# Tuning a minibinder against a Streptomyces STAS domain-containing protein

The target is a STAS domain-containing protein from Streptomyces.

Target sequence: MAIRSTPSESPALLLLALDGELDVLNVGKLSDTVVDALEAGRRHLLVDLTGVTWCDVGSLYTLLGMRHAAIHAGGSLSLTAASDCVHEALDRVRLRGLLPFVERRGRPGDAR

Starting binder: MRRRRFTEEEIEDMERALYFWSYVFDEGMIDFLEEFVERYEDNEDLRDIVEEIRELIEERRRRR

Folding the sequences together gives this model.
Amino acid sequence: MAIRSTPSESPALLLLALDGELDVLNVGKLSDTVVDALEAGRRHLLVDLTGVTWCDVGSLYTLLGMRHAAIHAGGSLSLTAASDCVHEALDRVRLRGLLPFVERRGRPGDAR
Amino acid sequence: MRRRRFTEEEIEDMERALYFWSYVFDEGMIDFLEEFVERYEDNEDLRDIVEEIRELIEERRRRR
Repeated sequence: MAIRSTPSESPALLLLALDGELDVLNVGKLSDTVVDALEAGRRHLLVDLTGVTWCDVGSLYTLLGMRHAAIHAGGSLSLTAASDCVHEALDRVRLRGLLPFVERRGRPGDAR
Repeated sequence: MRRRRFTEEEIEDMERALYFWSYVFDEGMIDFLEEFVERYEDNEDLRDIVEEIRELIEERRRRR
């Protein structure tokens, strides 16, 4: 699992993109990035999961925990987009309503 | 699964994940934590993590 972070011009916003397999064994690698962002005042996290090739329930609950930590700090965490496997997992464990997507389409490519 | 060996890095990352699980109070979280305990309760590498998870489950049940 690889993590790419992109600071926004907004000082309160951080964009995160995850690539590869997302599981309970590796999702903790994101922890320092999330904690550092929250402490730096980037309390609004946008997470792009389109590069995720596989995910488990534990990793999704960890992301939900990160969202709650961000809310506790006065911010938010939302998904910008996700791969099919993430969508299927969110539906299977009924987390879709608790890990909201921003109001955007999934992957680019809808338009030419 | 019980006999799978975990590296120190994997254990550290799971401990970091556990920190975030402590923020989740949704009903399905307890079910997930209980499943984790059942799966790994005899795993020597995850003994401390499993004990922390048991304490978290007890804390959630006691808060009522």

Every structure and every effect on binding below comes from computation, not measurement.

## 1. Asp13Ala

Taken on its own, Asp13Ala is predicted to be roughly binding-neutral. In the binder's first helix, Asp13 touches target Leu25 and forms a salt bridge with target Lys29. Alanine keeps only the leucine contact, so the bridge seems dispensable. The starting design remains the incumbent.

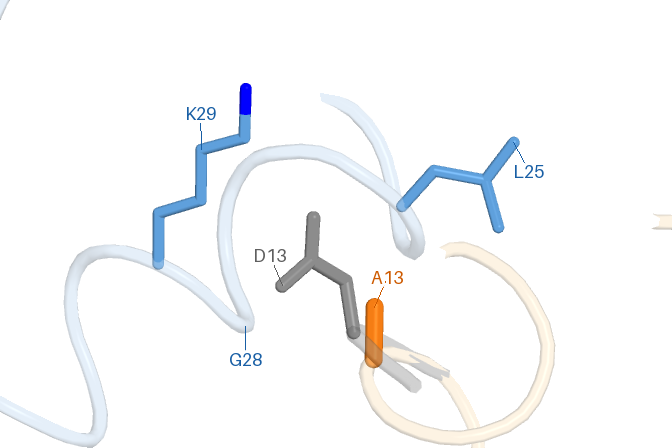
Asp13Ala near target Leu25 and Lys29, with the old side chain gray, the new one orange and target residues blue. Here and below, any dashes link polar atoms that lie close in one sampled model; only those that persist from model to model count as bonds in the text.

## 2. Asp26His and Phe32Ile

It would seem that Asp26His with Phe32Ile leaves predicted affinity much lower. In the binder's loop, histidine keeps target Leu98 and adds a hydrogen bond to target Tyr61. In the second helix, Phe32 covers target Val57, Gly58 and Tyr61, whereas isoleucine misses Gly58. Either replacement could be responsible.

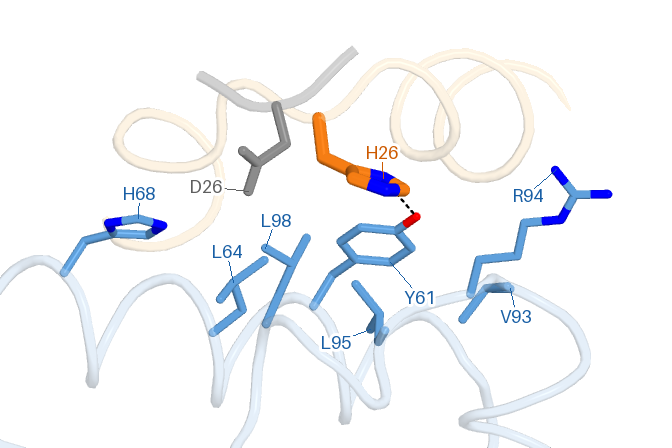
Asp26His with target Tyr61, His68 and Leu98.

## 3. Phe32Glu

The Phe32Glu variant's modelled grip is looser than before. Glutamate still reaches target Val57 and Tyr61 but loses Gly58. Glycine leaves a flat patch that an aromatic ring can cover, and a charged group is probably a poor substitute there.

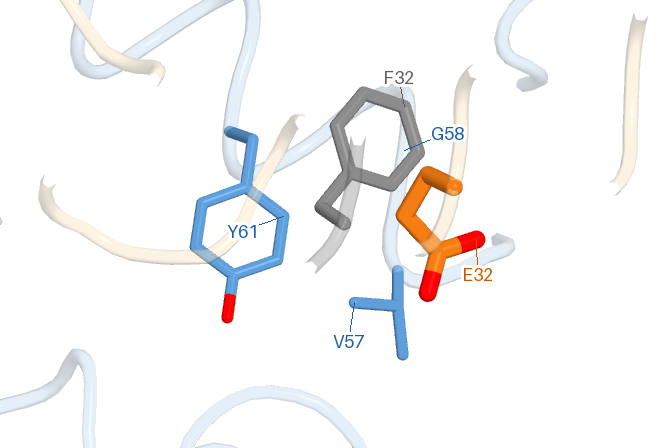
Phe32Glu with target Val57, Gly58 and Tyr61.

## 4. Asp13Glu and Phe20Gln

Against the incumbent, Asp13Glu with Phe20Gln is predicted to make a far poorer binder. Glu13 trades the salt bridge for a hydrogen bond to the backbone of target Gly28. Phe20, in the first helix, spans target Ser31, Val34, Thr62, Gly65, Met66 and Ala69. Glutamine bonds to the Met66 backbone but gives up Ser31, Val34 and Ala69. Lost nonpolar coverage is a plausible cause, though it is not isolated.

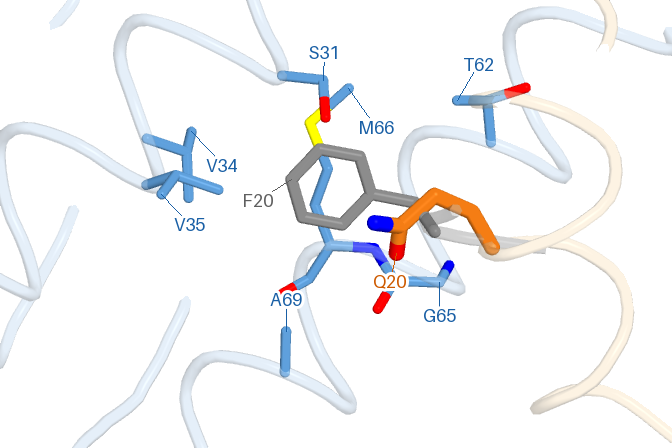
Phe20Gln with target Ser31, Val34, Thr62, Met66 and Ala69.

## 5. Phe20Met and Phe32Gln

Taken together, Phe20Met and Phe32Gln appear to strongly disfavor predicted binding. The binder cannot be placed reliably on the target, so there are no new contacts to read. Removing both rings may leave too little to anchor its helices.

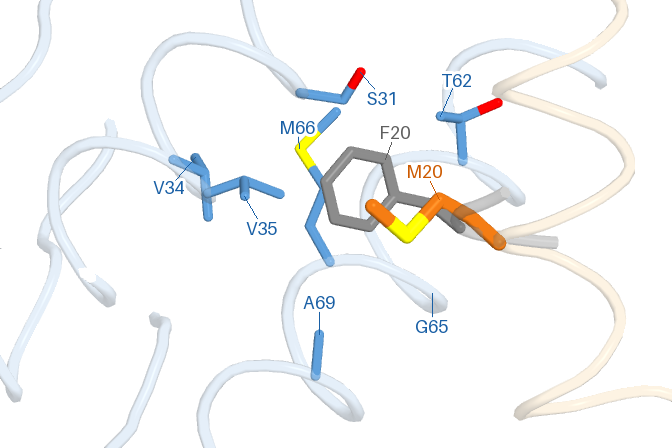
Phe20Met with target Ser31, Thr62, Gly65 and Met66.

## 6. Ala17Leu and Trp21Phe

It would seem that Ala17Leu with Trp21Phe leaves computed affinity far lower, and the binder's placement is again uncertain. In the first helix, Ala17 only grazes target Thr62, while Trp21 hydrogen-bonds to it and contacts target Val24 and Tyr61. Leucine may crowd the site, and phenylalanine lacks tryptophan's NH donor, but these effects cannot be separated.

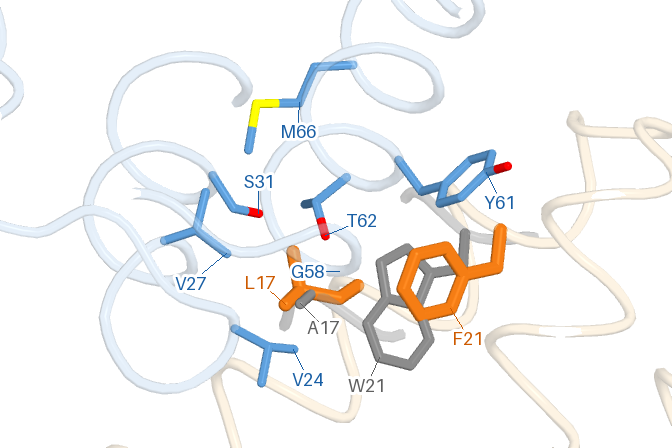
Ala17Leu and Trp21Phe with target Val24, Tyr61 and Thr62.

## 7. Tyr23Ala

The Tyr23Ala variant's grip is predicted to be looser. At the end of the first helix, tyrosine lies against target Gly65, His68, Ala69 and His72. Alanine manages only a backbone hydrogen bond to His68, suggesting that this position needs some bulk.

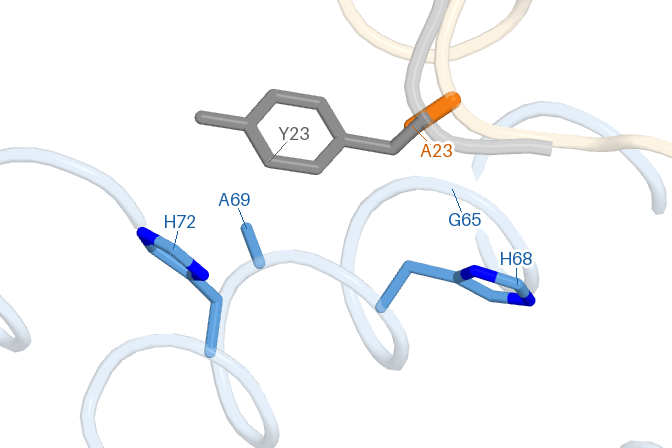
Tyr23Ala with target Gly65, His68, Ala69 and His72.

## 8. Asp13Asn

Against the incumbent, Asp13Asn is predicted to make a better binder. The salt bridge to target Lys29 goes, but asparagine hydrogen-bonds to the backbone of target Leu25 and also touches target Gly28. Its amide can donate to a backbone carbonyl, which neither charged aspartate nor alanine's side chain can do, and that may explain the gain. This variant becomes the incumbent.

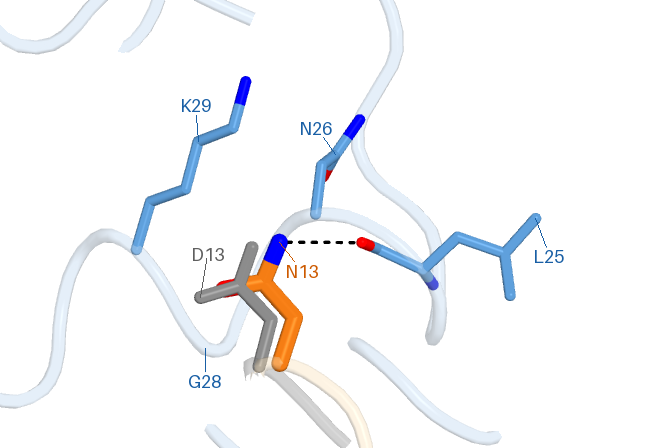
Asp13Asn with target Leu25, Gly28 and Lys29.

## 9. Trp21Ser

Taken on its own, Trp21Ser appears to disfavor modelled binding. In the incumbent, Trp21 contacts target Val24, Tyr61 and Thr62, with hydrogen bonds to Thr62 and the target's Gly58 backbone. Serine touches only Tyr61. It is polar, but apparently too short to supply those bonds or fill the space.

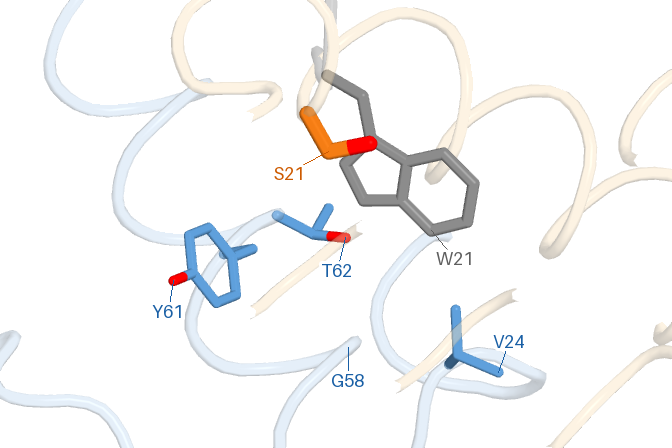
Trp21Ser with target Val24, Gly58, Tyr61 and Thr62.

## 10. Phe20Gln and Tyr23Met

It would seem that Phe20Gln with Tyr23Met leaves predicted affinity much lower. Gln20 again bonds to the target's Met66 backbone while losing Ser31 and Ala69. Met23 merely brushes target His68, abandoning tyrosine's contacts with Gly65 and Ala69. Both replacements thin the coverage of one target helix, so both may contribute.

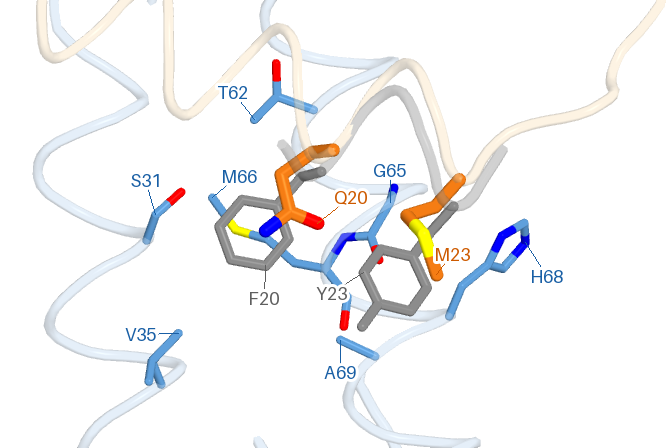
Phe20Gln and Tyr23Met with target Gly65, Met66, His68 and Ala69.

## 11. Phe20Met and Trp21Val

With Phe20Met and Trp21Val, the modelled grip is much looser than before. Methionine keeps phenylalanine's partners except target Ala69. Valine touches only target Thr62 and loses both of tryptophan's hydrogen bonds. Simply staying hydrophobic seems insufficient for this pair of positions.

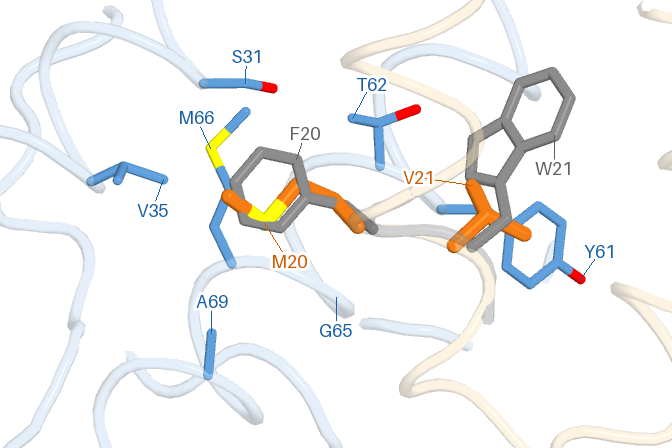
Phe20Met and Trp21Val with target Ser31, Tyr61, Thr62 and Ala69.

## 12. Phe32Gly

Against the incumbent, Phe32Gly is predicted to make a far poorer binder, with no dependable bound arrangement. Glycine removes the ring covering target Val57, Gly58 and Tyr61, and may also loosen the binder's second helix. Together with Phe32Glu, this points to Phe32 as an anchor.

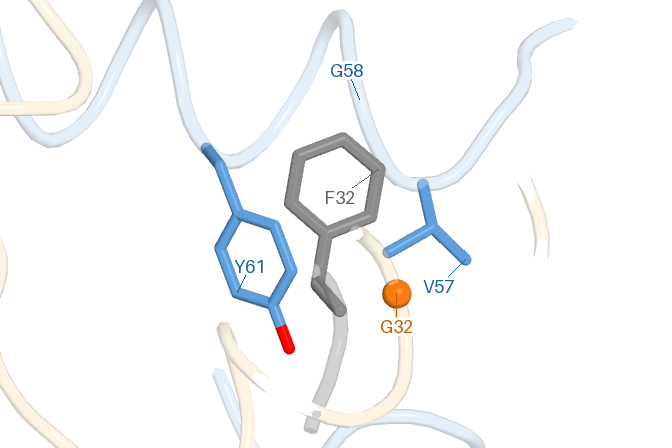
Phe32Gly with target Val57, Gly58 and Tyr61.

## 13. Glu10Arg

Taken on its own, Glu10Arg appears to disfavor binding in the prediction. Both side chains touch target Leu25 from early in the first helix, so the contacts do not explain the decline. The charge reversal might matter, since the binder already begins with several arginines.

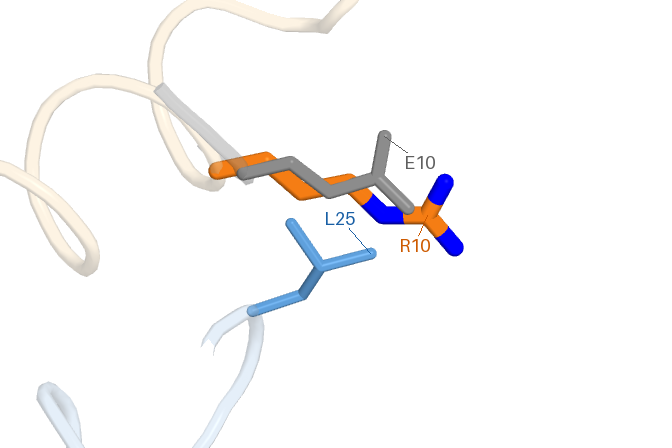
Glu10Arg beside target Leu25.

## 14. Tyr23Leu and Asp26Glu

It would seem that Tyr23Leu with Asp26Glu leaves predicted affinity higher. Leucine keeps the contacts with target Gly65 and Ala69 but releases His68. The longer Glu26 hydrogen-bonds to that histidine while still touching target Leu98, and binder Trp21 gains contact with target Gly58. The pair may divide tyrosine's job between a nonpolar and a polar side chain, though neither is tested alone. Both join Asn13 in the new incumbent.

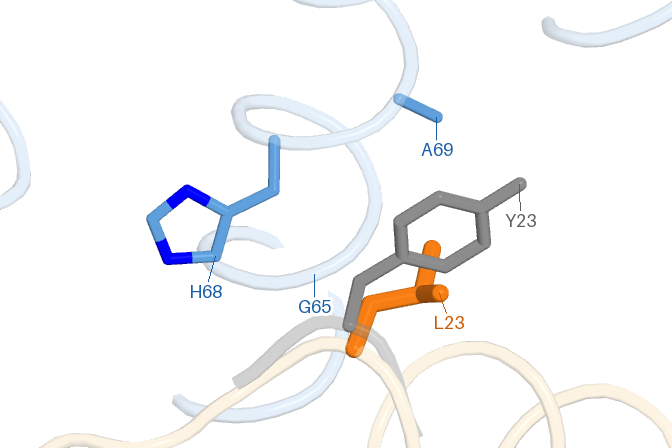
Tyr23Leu with target Gly65, His68 and Ala69.

## 15. Met29Pro

The Met29Pro variant's computed grip is looser than before. Both residues touch target Tyr61 from the start of the second helix. With proline, however, binder Val24 loses Tyr61 and binder Glu26 loses target Leu98. Its rigid backbone may shift the preceding loop.

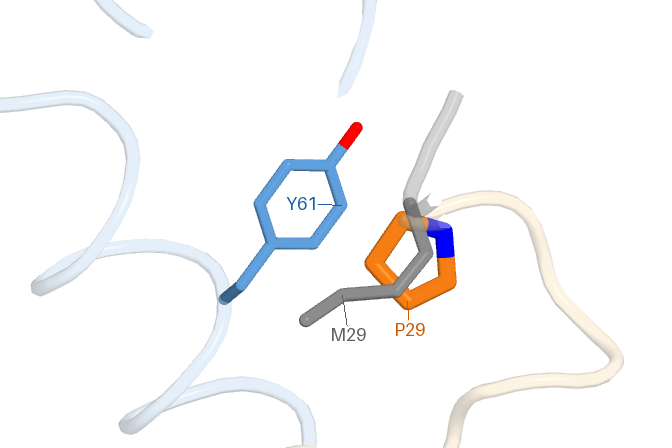
Met29Pro beside target Tyr61.

## 16. Arg16Lys and Phe32Ala

Against the incumbent, Arg16Lys with Phe32Ala is predicted to make a much poorer binder. In the first helix, Arg16 forms a salt bridge with target Asp32 and touches target Gly28 and Ser31; lysine keeps only Ser31. Binder Ala32 retains just target Tyr61. Earlier variants suggest that losing the ring could suffice, leaving lysine's cost unknown.

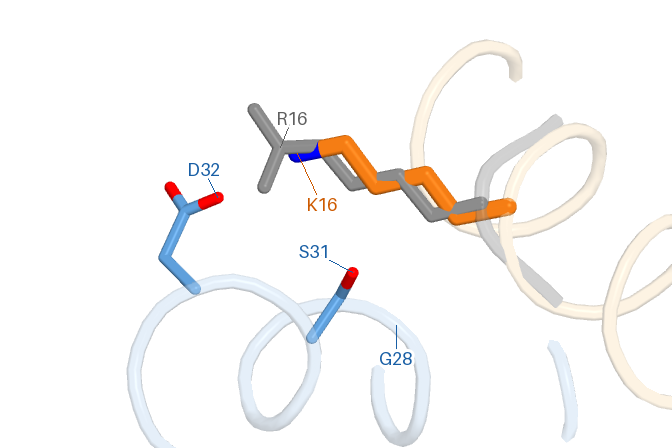
Arg16Lys with target Gly28, Ser31 and Asp32.

## 17. Ala17Arg

Taken on its own, Ala17Arg appears to strongly disfavor predicted binding. Alanine touches only target Thr62. Arginine adds target Val24, Leu25 and Val27, with hydrogen bonds to the backbone of the first two, while binder Arg16 loses target Gly28 and Ser31. Despite the extra contacts, a large charged group probably fits badly in this tight, mostly nonpolar spot.

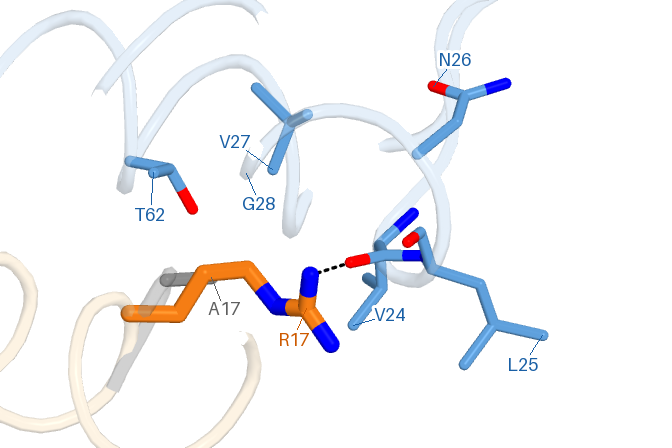
Ala17Arg with target Val24, Leu25, Val27 and Thr62.

## 18. Gly28Gln

It would seem that Gly28Gln leaves modelled affinity about where it was. At the start of the second helix, binder Gly28 hydrogen-bonds through its backbone to target Tyr61. Glutamine bonds to Tyr61 and to the backbone of target Val93 and Arg94, but these bonds may only repay the cost of displacing water. The incumbent keeps glycine.

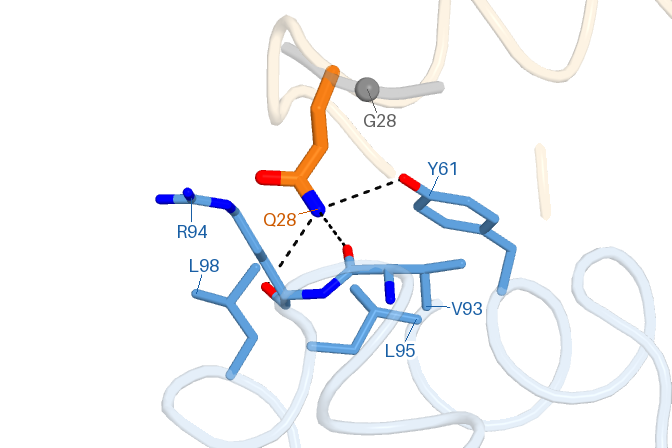
Gly28Gln with target Tyr61, Val93 and Arg94.

## 19. Asn13Asp

The Asn13Asp variant's predicted grip is looser than before. Restoring aspartate removes both the backbone hydrogen bond and the contact with target Leu25, leaving only target Gly28, and the Lys29 salt bridge does not return. Binder Ala17 also loses target Thr62. This supports the idea that position 13 benefits from a donor.

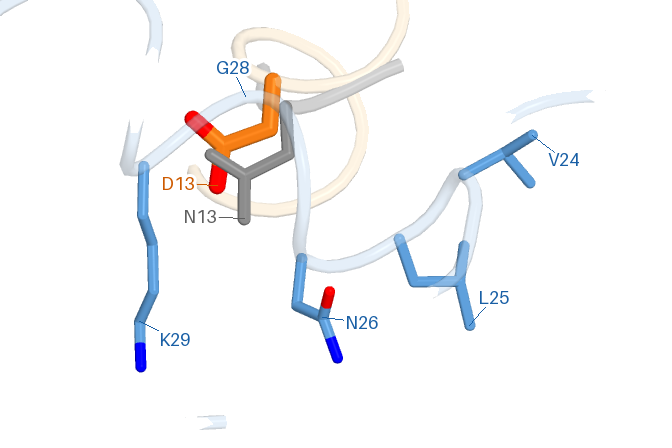
Asn13Asp with target Leu25, Gly28 and Lys29.

## The final design and what the target wants

The best design overall is variant 14, carrying Asp13Asn, Tyr23Leu and Asp26Glu. It is predicted to bind far better than the starting design, with a confidently modelled interface.

Final binder: MRRRRFTEEEIENMERALYFWSLVFEEGMIDFLEEFVERYEDNEDLRDIVEEIRELIEERRRRR

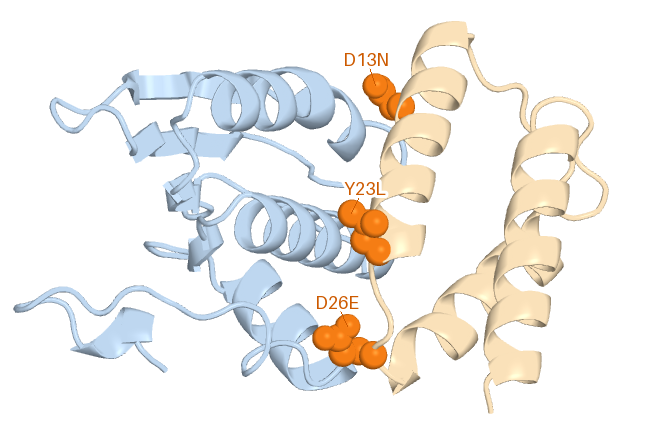
The final complex, with the target pale blue, the binder pale orange and side chains that differ from the start as orange spheres.

The predictions favor an aromatic core on the binder: Trp21 filling the space by target Val24, Tyr61 and Thr62 while hydrogen-bonding, and Phe32 covering target Val57, Gly58 and Tyr61. Phe20, over target Thr62, Gly65 and Met66, probably belongs with them, although it is only ever replaced alongside another residue.

Around that core, they favor a neutral amide at binder position 13 for the target's Leu25 backbone, and small alanine at 17. Leu23 against target Gly65 and Ala69 is favored in combination with Glu26 reaching target His68. Arg16 is worth keeping for target Asp32, though its contribution is not isolated, and position 28 tolerates glutamine.

They argue against shrinking the binder's core aromatics or making them polar, and against arginine at 10 or 17, alanine at 23 and proline at 29. Extra hydrogen bonds alone do not reliably improve predicted binding, and seem most useful when the surrounding fit is preserved.